# Designing a minibinder against general stress protein 26

The target was general stress protein 26, a bacterial protein, and the sequence used may represent one domain of it. The binding site combined a short helical stretch with neighboring strands and loops.

Target sequence: MPETKTHEEAVQKISKMIKKSRIVMLTTFTEEGHLHARPMAMQDIEFDGDLWFFTGKSSPKVHQIEDQPRVNVAFSDPEHQNYVSLSGRASLVIDAQKNKQFWTPAFEAWFPEGLDDPELALLKIHVDGAEYWDAPSSTVAHVVGFVQAKLTGKPGDPGDHAKVEL

Starting binder, 70 residues: MDELFDRQREILREVMDPFGLSGSGNADRIREAFRRLLIELRDKNPGRSPEELLAEYRINMEEIFIQMLN

Computed backbone of the complex, before any changes:
Amino acid sequence: MPETKTHEEAVQKISKMIKKSRIVMLTTFTEEGHLHARPMAMQDIEFDGDLWFFTGKSSPKVHQIEDQPRVNVAFSDPEHQNYVSLSGRASLVIDAQKNKQFWTPAFEAWFPEGLDDPELALLKIHVDGAEYWDAPSSTVAHVVGFVQAKLTGKPGDPGDHAKVEL
Amino acid sequence: MDELFDRQREILREVMDPFGLSGSGNADRIREAFRRLLIELRDKNPGRSPEELLAEYRINMEEIFIQMLN
Repeated sequence: MPETKTHEEAVQKISKMIKKSRIVMLTTFTEEGHLHARPMAMQDIEFDGDLWFFTGKSSPKVHQIEDQPRVNVAFSDPEHQNYVSLSGRASLVIDAQKNKQFWTPAFEAWFPEGLDDPELALLKIHVDGAEYWDAPSSTVAHVVGFVQAKLTGKPGDPGDHAKVEL
Repeated sequence: MDELFDRQREILREVMDPFGLSGSGNADRIREAFRRLLIELRDKNPGRSPEELLAEYRINMEEIFIQMLN
């Protein structure tokens, strides 16, 4: 199936682009209807369409996603001109097996009761759409590729820009 | 003298000081937790040099702080 092959390529591309530091910006809605963003570090797991983070159950971001689960996750690396925008839905997950898989002693700084800490939970983001920009280091090549894509309806060659549904 | 853990403490201080965590009521818990992170990394990677362990430690430590301070 053509979409299956494109889906796998998009997942691999996104995984490589965000794997360097795993630091992303998570945007949520506040109860006042504003957009609020903060940096987050993803758990070290192969990206398969889901993103995972430890969180405390009483964290403000948990209340926000319970009110409105639609979120955006963005990665910006201006040095390499790599950018990713992920659309998804967030949920709070209690999963003892995944907690154990992701756990390292450093989390005891925030969860003093360890894996049994009543505040320990996972924030799961199920990604259902993605857009990425993987421009080359040349600014001239990037501009030419953008113009070619618009004129022909096909992607240009000086960079890679895709929008996919996951 | 354990120079590996002297360097581990110095690296952690570099992150804790700017966030005002060095004098907080949780400072000792944070220091112990991140000392154990380096022990875990060393145990899981027995062939790595101290320099490689500290580089990996710094990356993991910074990601955990970002995840948990937000």

All structures and binding effects described here were computed, not measured.

At the start, the binder's second helix lay along the target segment from T104 to P112. Its third helix and final residue met the target's aromatic F53, F54, F107, W110 and F111, along with the strand from R38 to A41. A script chose the substitutions, all in the binder, and each trial was built on and compared with the best design so far, called the current lead.

Trial 1. With R29M, binding was expected to decrease relative to the starting design. R29, in the binder's second helix, had rested against target A109 and P112 and hydrogen-bonded to the A109 backbone. Methionine lacks arginine's charged, polar tip, which may have mattered, but the variant could not be placed reliably and was dropped.

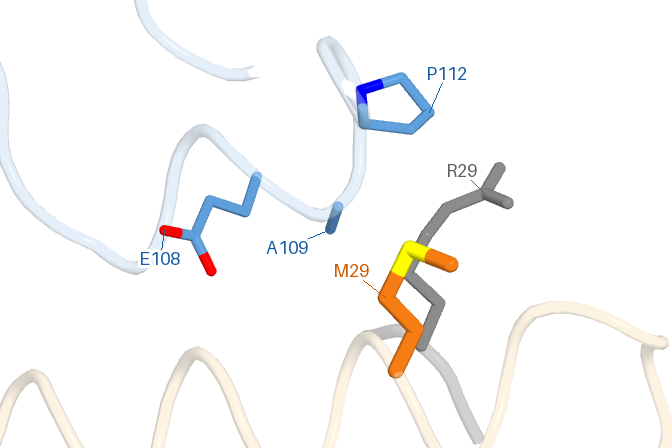
R29M near target E108, A109 and P112, with the old side chain gray, the new one orange and target residues blue. In every panel, a dashed line is a polar contact in that particular model; a bond that most other predictions lack is treated as absent in the text.

Trial 2. Taken on its own, L37F appeared to favor predicted binding strongly. Leucine and phenylalanine at this second-helix position both touched target T104 and A106, so the larger ring may have covered the same patch more snugly. Binder M68 also gained contact with target F54. This variant became the current lead.

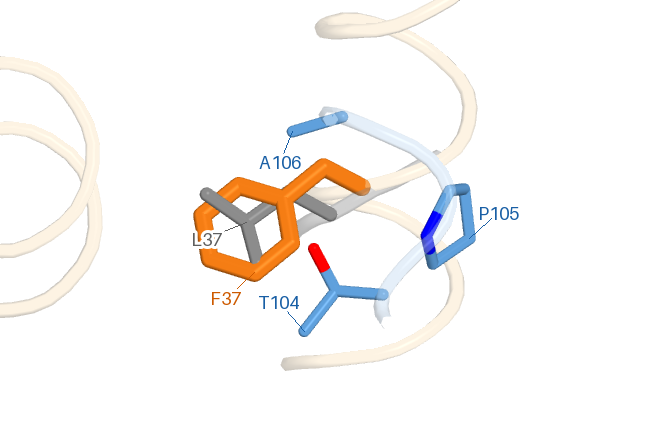
L37F beside target T104, P105 and A106.

Trial 3. The model estimated that R36Y + F65Y + N70D greatly diminished binding. Binder R36 had formed a salt bridge with target E108, binder F65 had touched target W110, and the binder's terminal N70 had hydrogen-bonded to target P39 and K61. Tyrosine cannot keep that salt bridge, but without a dependable complex or separate tests, no single substitution could be blamed. All were discarded.

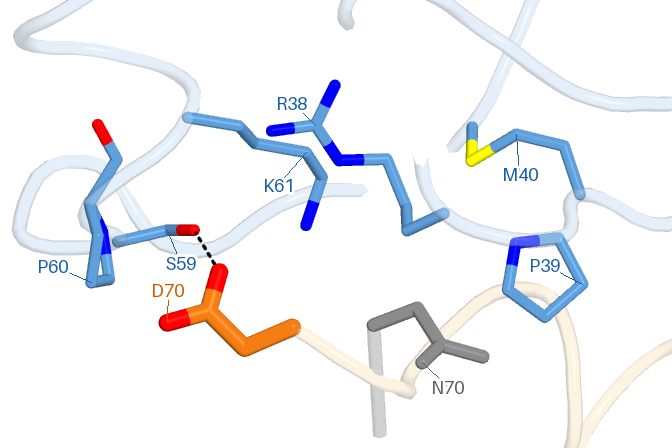
N70D with target R38, P39, M40 and K61.

Trial 4. Q67L was modeled next, and it appeared to impair binding severely. Q67, in the binder's third helix, had hydrogen-bonded to target Q43 and the F54 backbone while lying against target F53 and F54. Leucine cannot make those bonds and perhaps found no compensating fit in this design, though its placement was too uncertain to tell. Glutamine stayed.

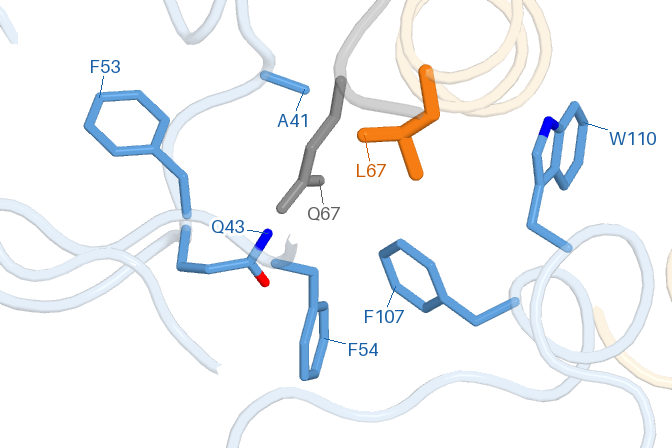
Q67L among target Q43, F53, F54 and F107.

Trial 5. Once P18E + D28P + G47D was introduced, binding was expected to increase. These positions, in the binder's first helix, second helix and a loop respectively, made no lasting target contact before or after. Binder N26, however, gained a hydrogen bond to the target's A109 backbone. A change in binder shape or charge might explain the gain, but no substitution was isolated. All three entered the current lead.

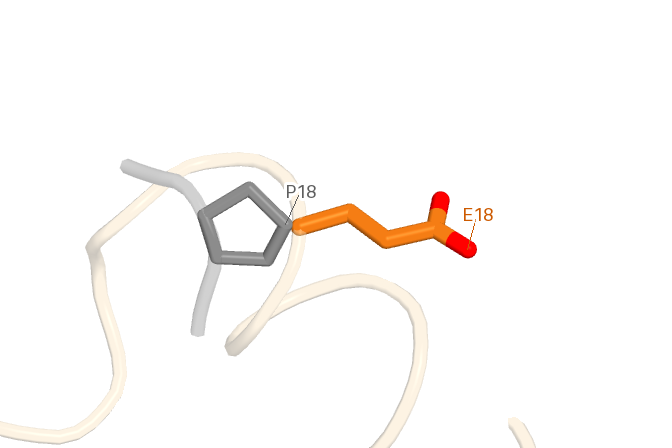
P18E, with no target residue close enough to be drawn.

Trial 6. Tried alone on this new lead, Q67L appeared to disfavor predicted binding. Glutamine's hydrogen bonds to target Q43 and the A41 and F54 backbones disappeared, and leucine settled against target M40, A41 and W110 instead of F53 and F54. The binder's second helix also traded contacts: N26 lost its backbone bond to target A109, while binder R29 gained one to target E108. The new packing apparently did not repay the losses, and the lead stood.

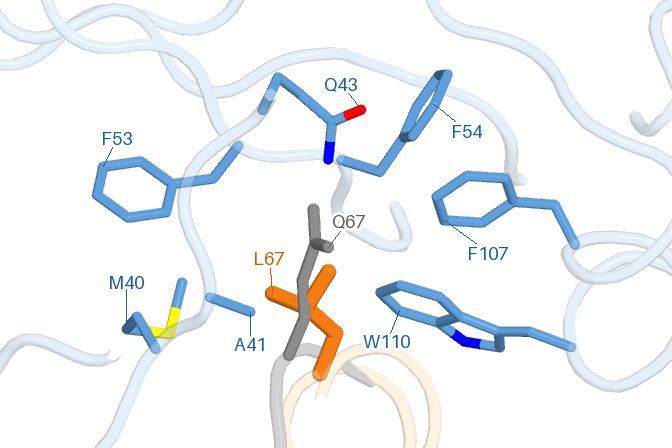
Q67L with target M40, A41, Q43, F54 and W110.

Trial 7. By the model's estimate, D2E left binding about the same. This loop position near the binder's N-terminus had no consistent target contact with either side chain, and the swap preserved the negative charge. It was not carried forward.

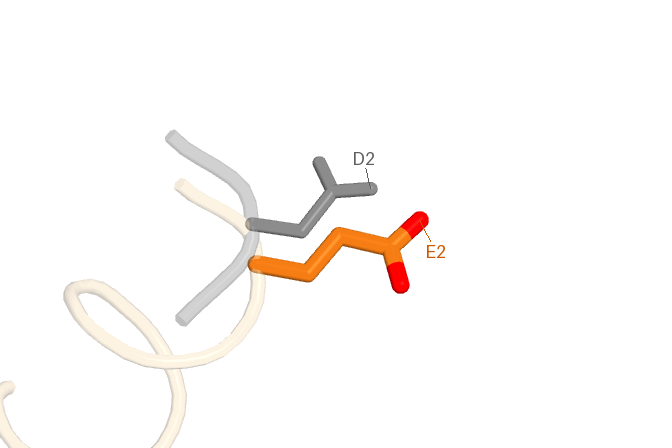
D2E, with no target residue near enough to appear.

Trial 8. When A33G was modeled, it appeared to impair binding. The methyl group of A33, in the binder's second helix, had nestled among target A106, E108 and A109, whereas glycine only grazed target P105 and A106. Binder F37 also lost target A106, and binder M68 lost target F54, although binder I30 reached target W110. Glycine probably loosened the fit and may have made the helix less stable. Alanine was retained.

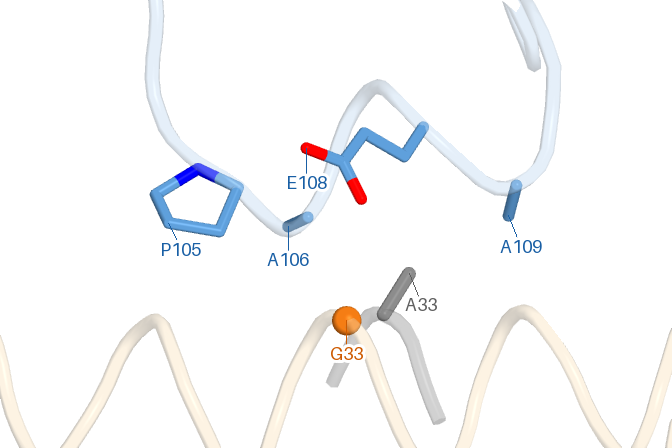
A33G facing target P105, A106, E108 and A109.

Trial 9. With A33Q + E40A + L69P, binding was expected to fall far below that of the current lead. Glutamine may have crowded the space that binder A33 occupied beside target A106, while alanine shortened a side chain touching target P105. Binder L69 had only brushed target W110, but proline could have distorted the end of the third helix. No trustworthy complex emerged to separate these possibilities, and the set was rejected.

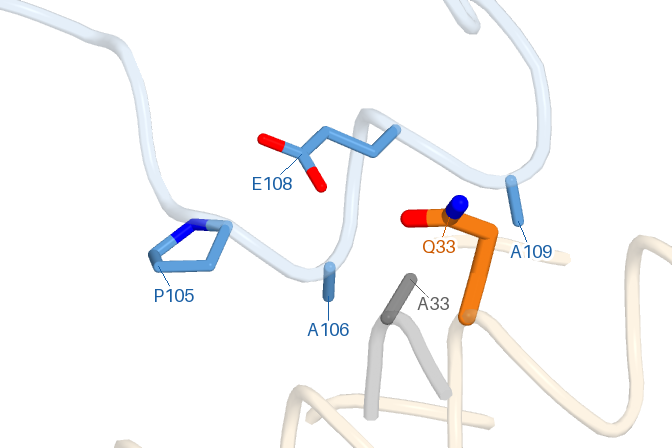
A33Q beside target P105, A106, E108 and A109.

Trial 10. Taken together, R29I + F37H + I64V appeared to disfavor predicted binding heavily. Each altered an interface residue: binder R29 had met target A109 and P112, binder F37 had covered target T104 and A106, and the third helix's I64 had leaned on target F107 and W110. Histidine is more polar than phenylalanine and valine smaller than isoleucine, so either might have weakened nonpolar packing. The binding arrangement was unresolved, and none was kept.

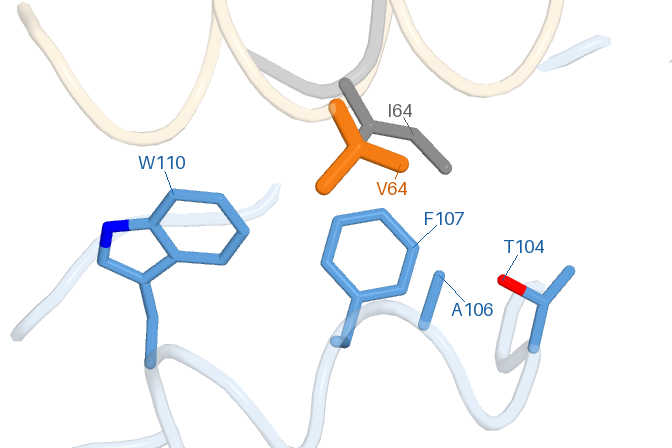
I64V near target T104, A106, F107 and W110.

Trial 11. The model estimated that R29I alone sharply diminished binding. This substitution was therefore enough to produce a large loss, although that did not clear its partners in trial 10. Isoleucine is shorter than arginine, branches near the backbone and cannot supply its hydrogen bond to target A109. With no reliable placement, the cause remained uncertain, and R29 stayed.

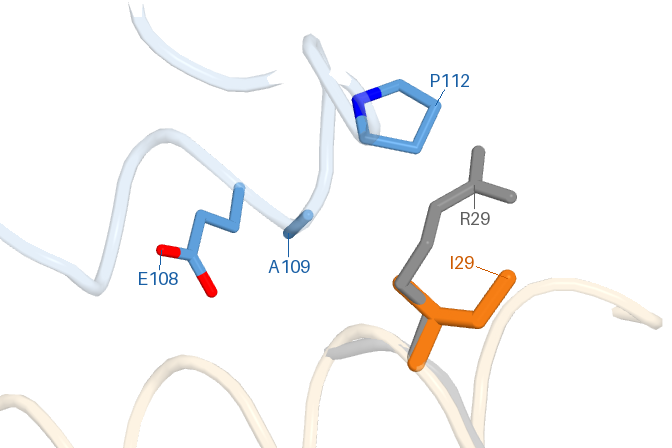
R29I, laid onto the earlier design's pose, near target E108, A109 and P112.

Trial 12. The variant modeled here was R36H + E40A + N70E, and it appeared to impair binding. In the binder's second helix, H36 replaced the salt bridge to target E108 with a hydrogen bond, while A40 still touched target P105. At the binder's tip, E70 gave up target R38 and P39 for contact with target P60 and a salt bridge to K61. These exchanges seemed a net loss that could not be assigned to one position. The lead was unchanged.

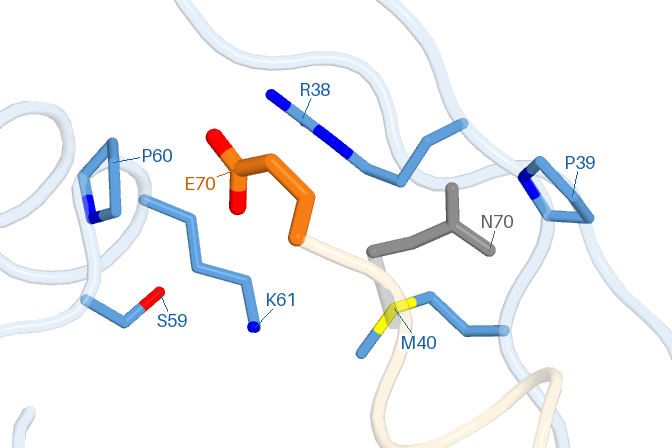
N70E with target R38, P39, P60 and K61.

Trial 13. Once I66G was introduced, binding was expected to drop steeply. I66, in the binder's third helix, had sat against P39 and M40 on a target strand. Glycine removed that nonpolar side chain and probably weakened the helix too, though the variant yielded no convincing complex to inspect. Isoleucine was kept.

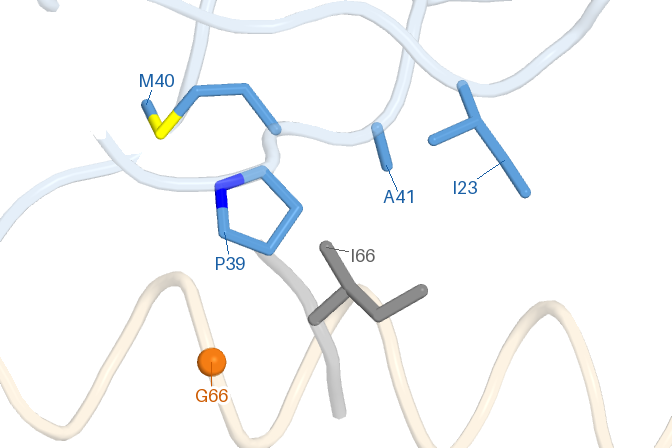
I66G beside target I23, P39, M40 and A41.

Trial 14. On its own, F37M appeared to favor predicted binding. Methionine touched target T104 and A106, just as phenylalanine and leucine had, and binder M68 lost its contact with target F54. The contacts thus did not explain the gain, although a flexible, unbranched chain may have followed this surface more closely. M37 joined the current lead.

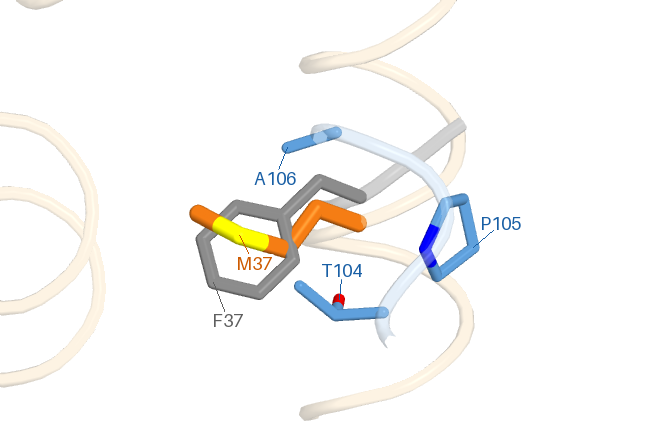
F37M against target T104, P105 and A106.

Trial 15. The model estimated that M61V + Q67L boosted binding. Position 61, in the binder's third helix, had no persistent target contact either way. Binder L67 gave up glutamine's hydrogen bonds but now lay against target F53, F54 and F107, an aromatic surface well suited to leucine. Binder R29 also lost its hydrogen bond to target A109. Since Q67L had fared poorly before, its value probably depended on its surroundings in the binder, whether V61, the recently added M37 or both. M61V was never tested alone and might itself have supplied the gain. Both substitutions were carried forward.

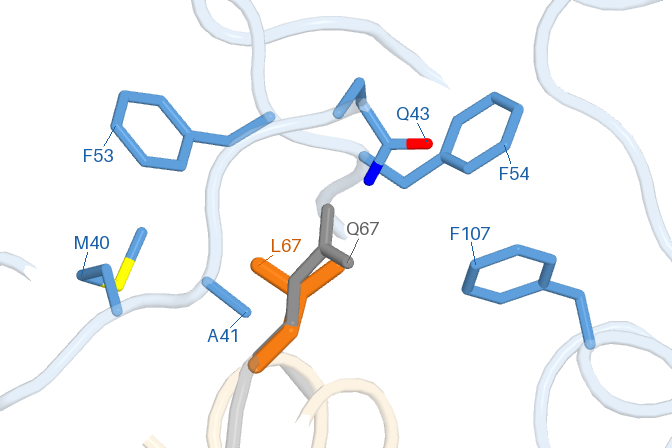
Q67L among target Q43, F53, F54 and F107.

Trial 16. When R29Y was modeled, it appeared to impair binding severely, and the variant could not be positioned with any certainty. In the current lead, binder R29 touched target A109 and P112 without its former hydrogen bond, so losing that bond could not be the explanation. Arginine's charge or reach would better account for the losses with methionine, isoleucine and tyrosine alike. It was retained.

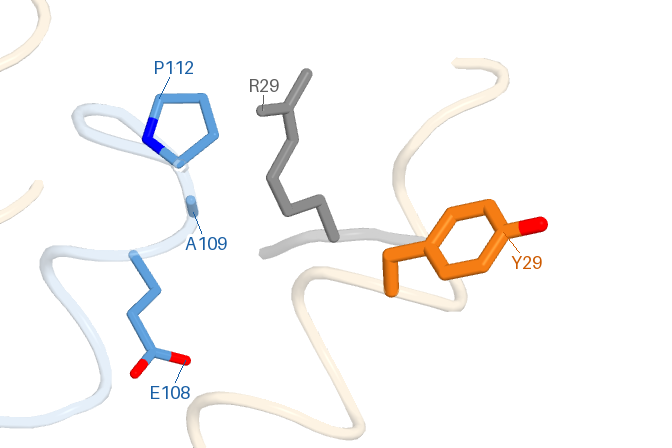
R29Y near target E108, A109 and P112.

Trial 17. With E40K, binding was expected to decrease greatly relative to the current lead. E40, in the binder's second helix, had hydrogen-bonded to target T104 and rested against P105. Lysine reverses the charge, and its side chain cannot accept a hydrogen bond. Either could have mattered, but no dependable structure showed which, and the substitution was discarded.

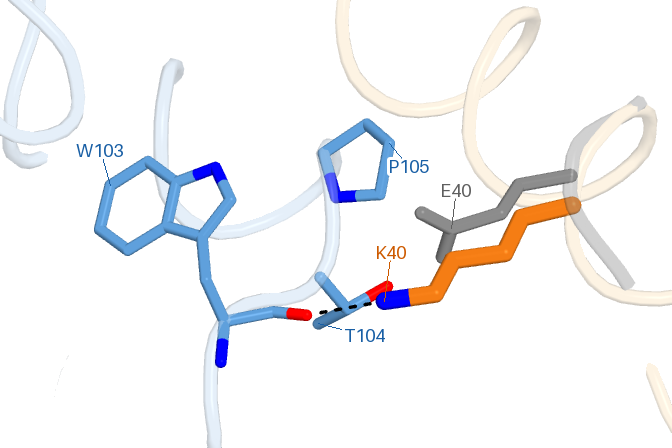
E40K beside target W103, T104 and P105.

The best design was the lead from trial 15, which carried P18E + D28P + L37M + G47D + M61V + Q67L relative to the start. It was predicted to bind far better than the starting design, and its interface was modeled with confidence.

Final sequence: MDELFDRQREILREVMDEFGLSGSGNAPRIREAFRRMLIELRDKNPDRSPEELLAEYRINVEEIFILMLN

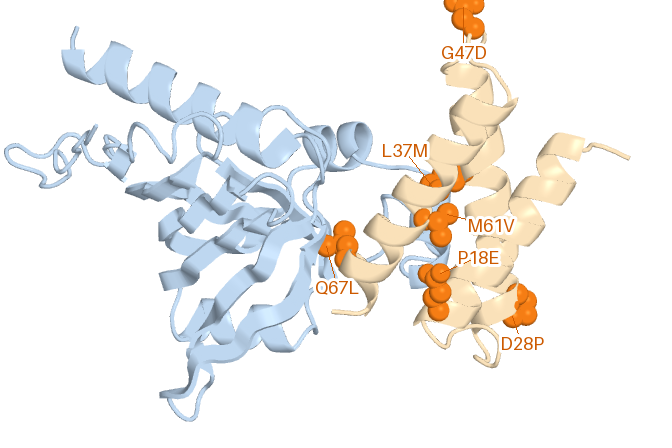
The whole final complex, with the target pale blue, the binder pale orange and side chains that differ from the start as orange spheres.

The predictions favored a binder that held this target with two helices. Along the binder's second helix, they preferred arginine at 29 against target A109 and P112, a small alanine at 33, and a nonpolar side chain at 37 over target T104 and A106, with methionine ahead of phenylalanine and leucine. Polar contacts flanked that packing: binder N26 with the target's A109 backbone, binder R36 with target E108, and binder E40 with target T104.

The favored third helix presented a largely nonpolar face. Binder I64, F65 and M68 gathered around target W110, binder I66 covered target I23, P39 and M40, and just beyond the helix, binder N70 bonded to the target's P39 backbone. Leucine at binder position 67 was favored only alongside V61 and M37, where it met target F53, F54 and F107; in earlier leads, glutamine did better.

The predictions argued against glycine at binder positions 33 or 66, nonpolar or aromatic replacements for R29, and lysine at 40. The case for preserving binder R36, I64, F65 and N70 was less direct, since they were changed only in combinations.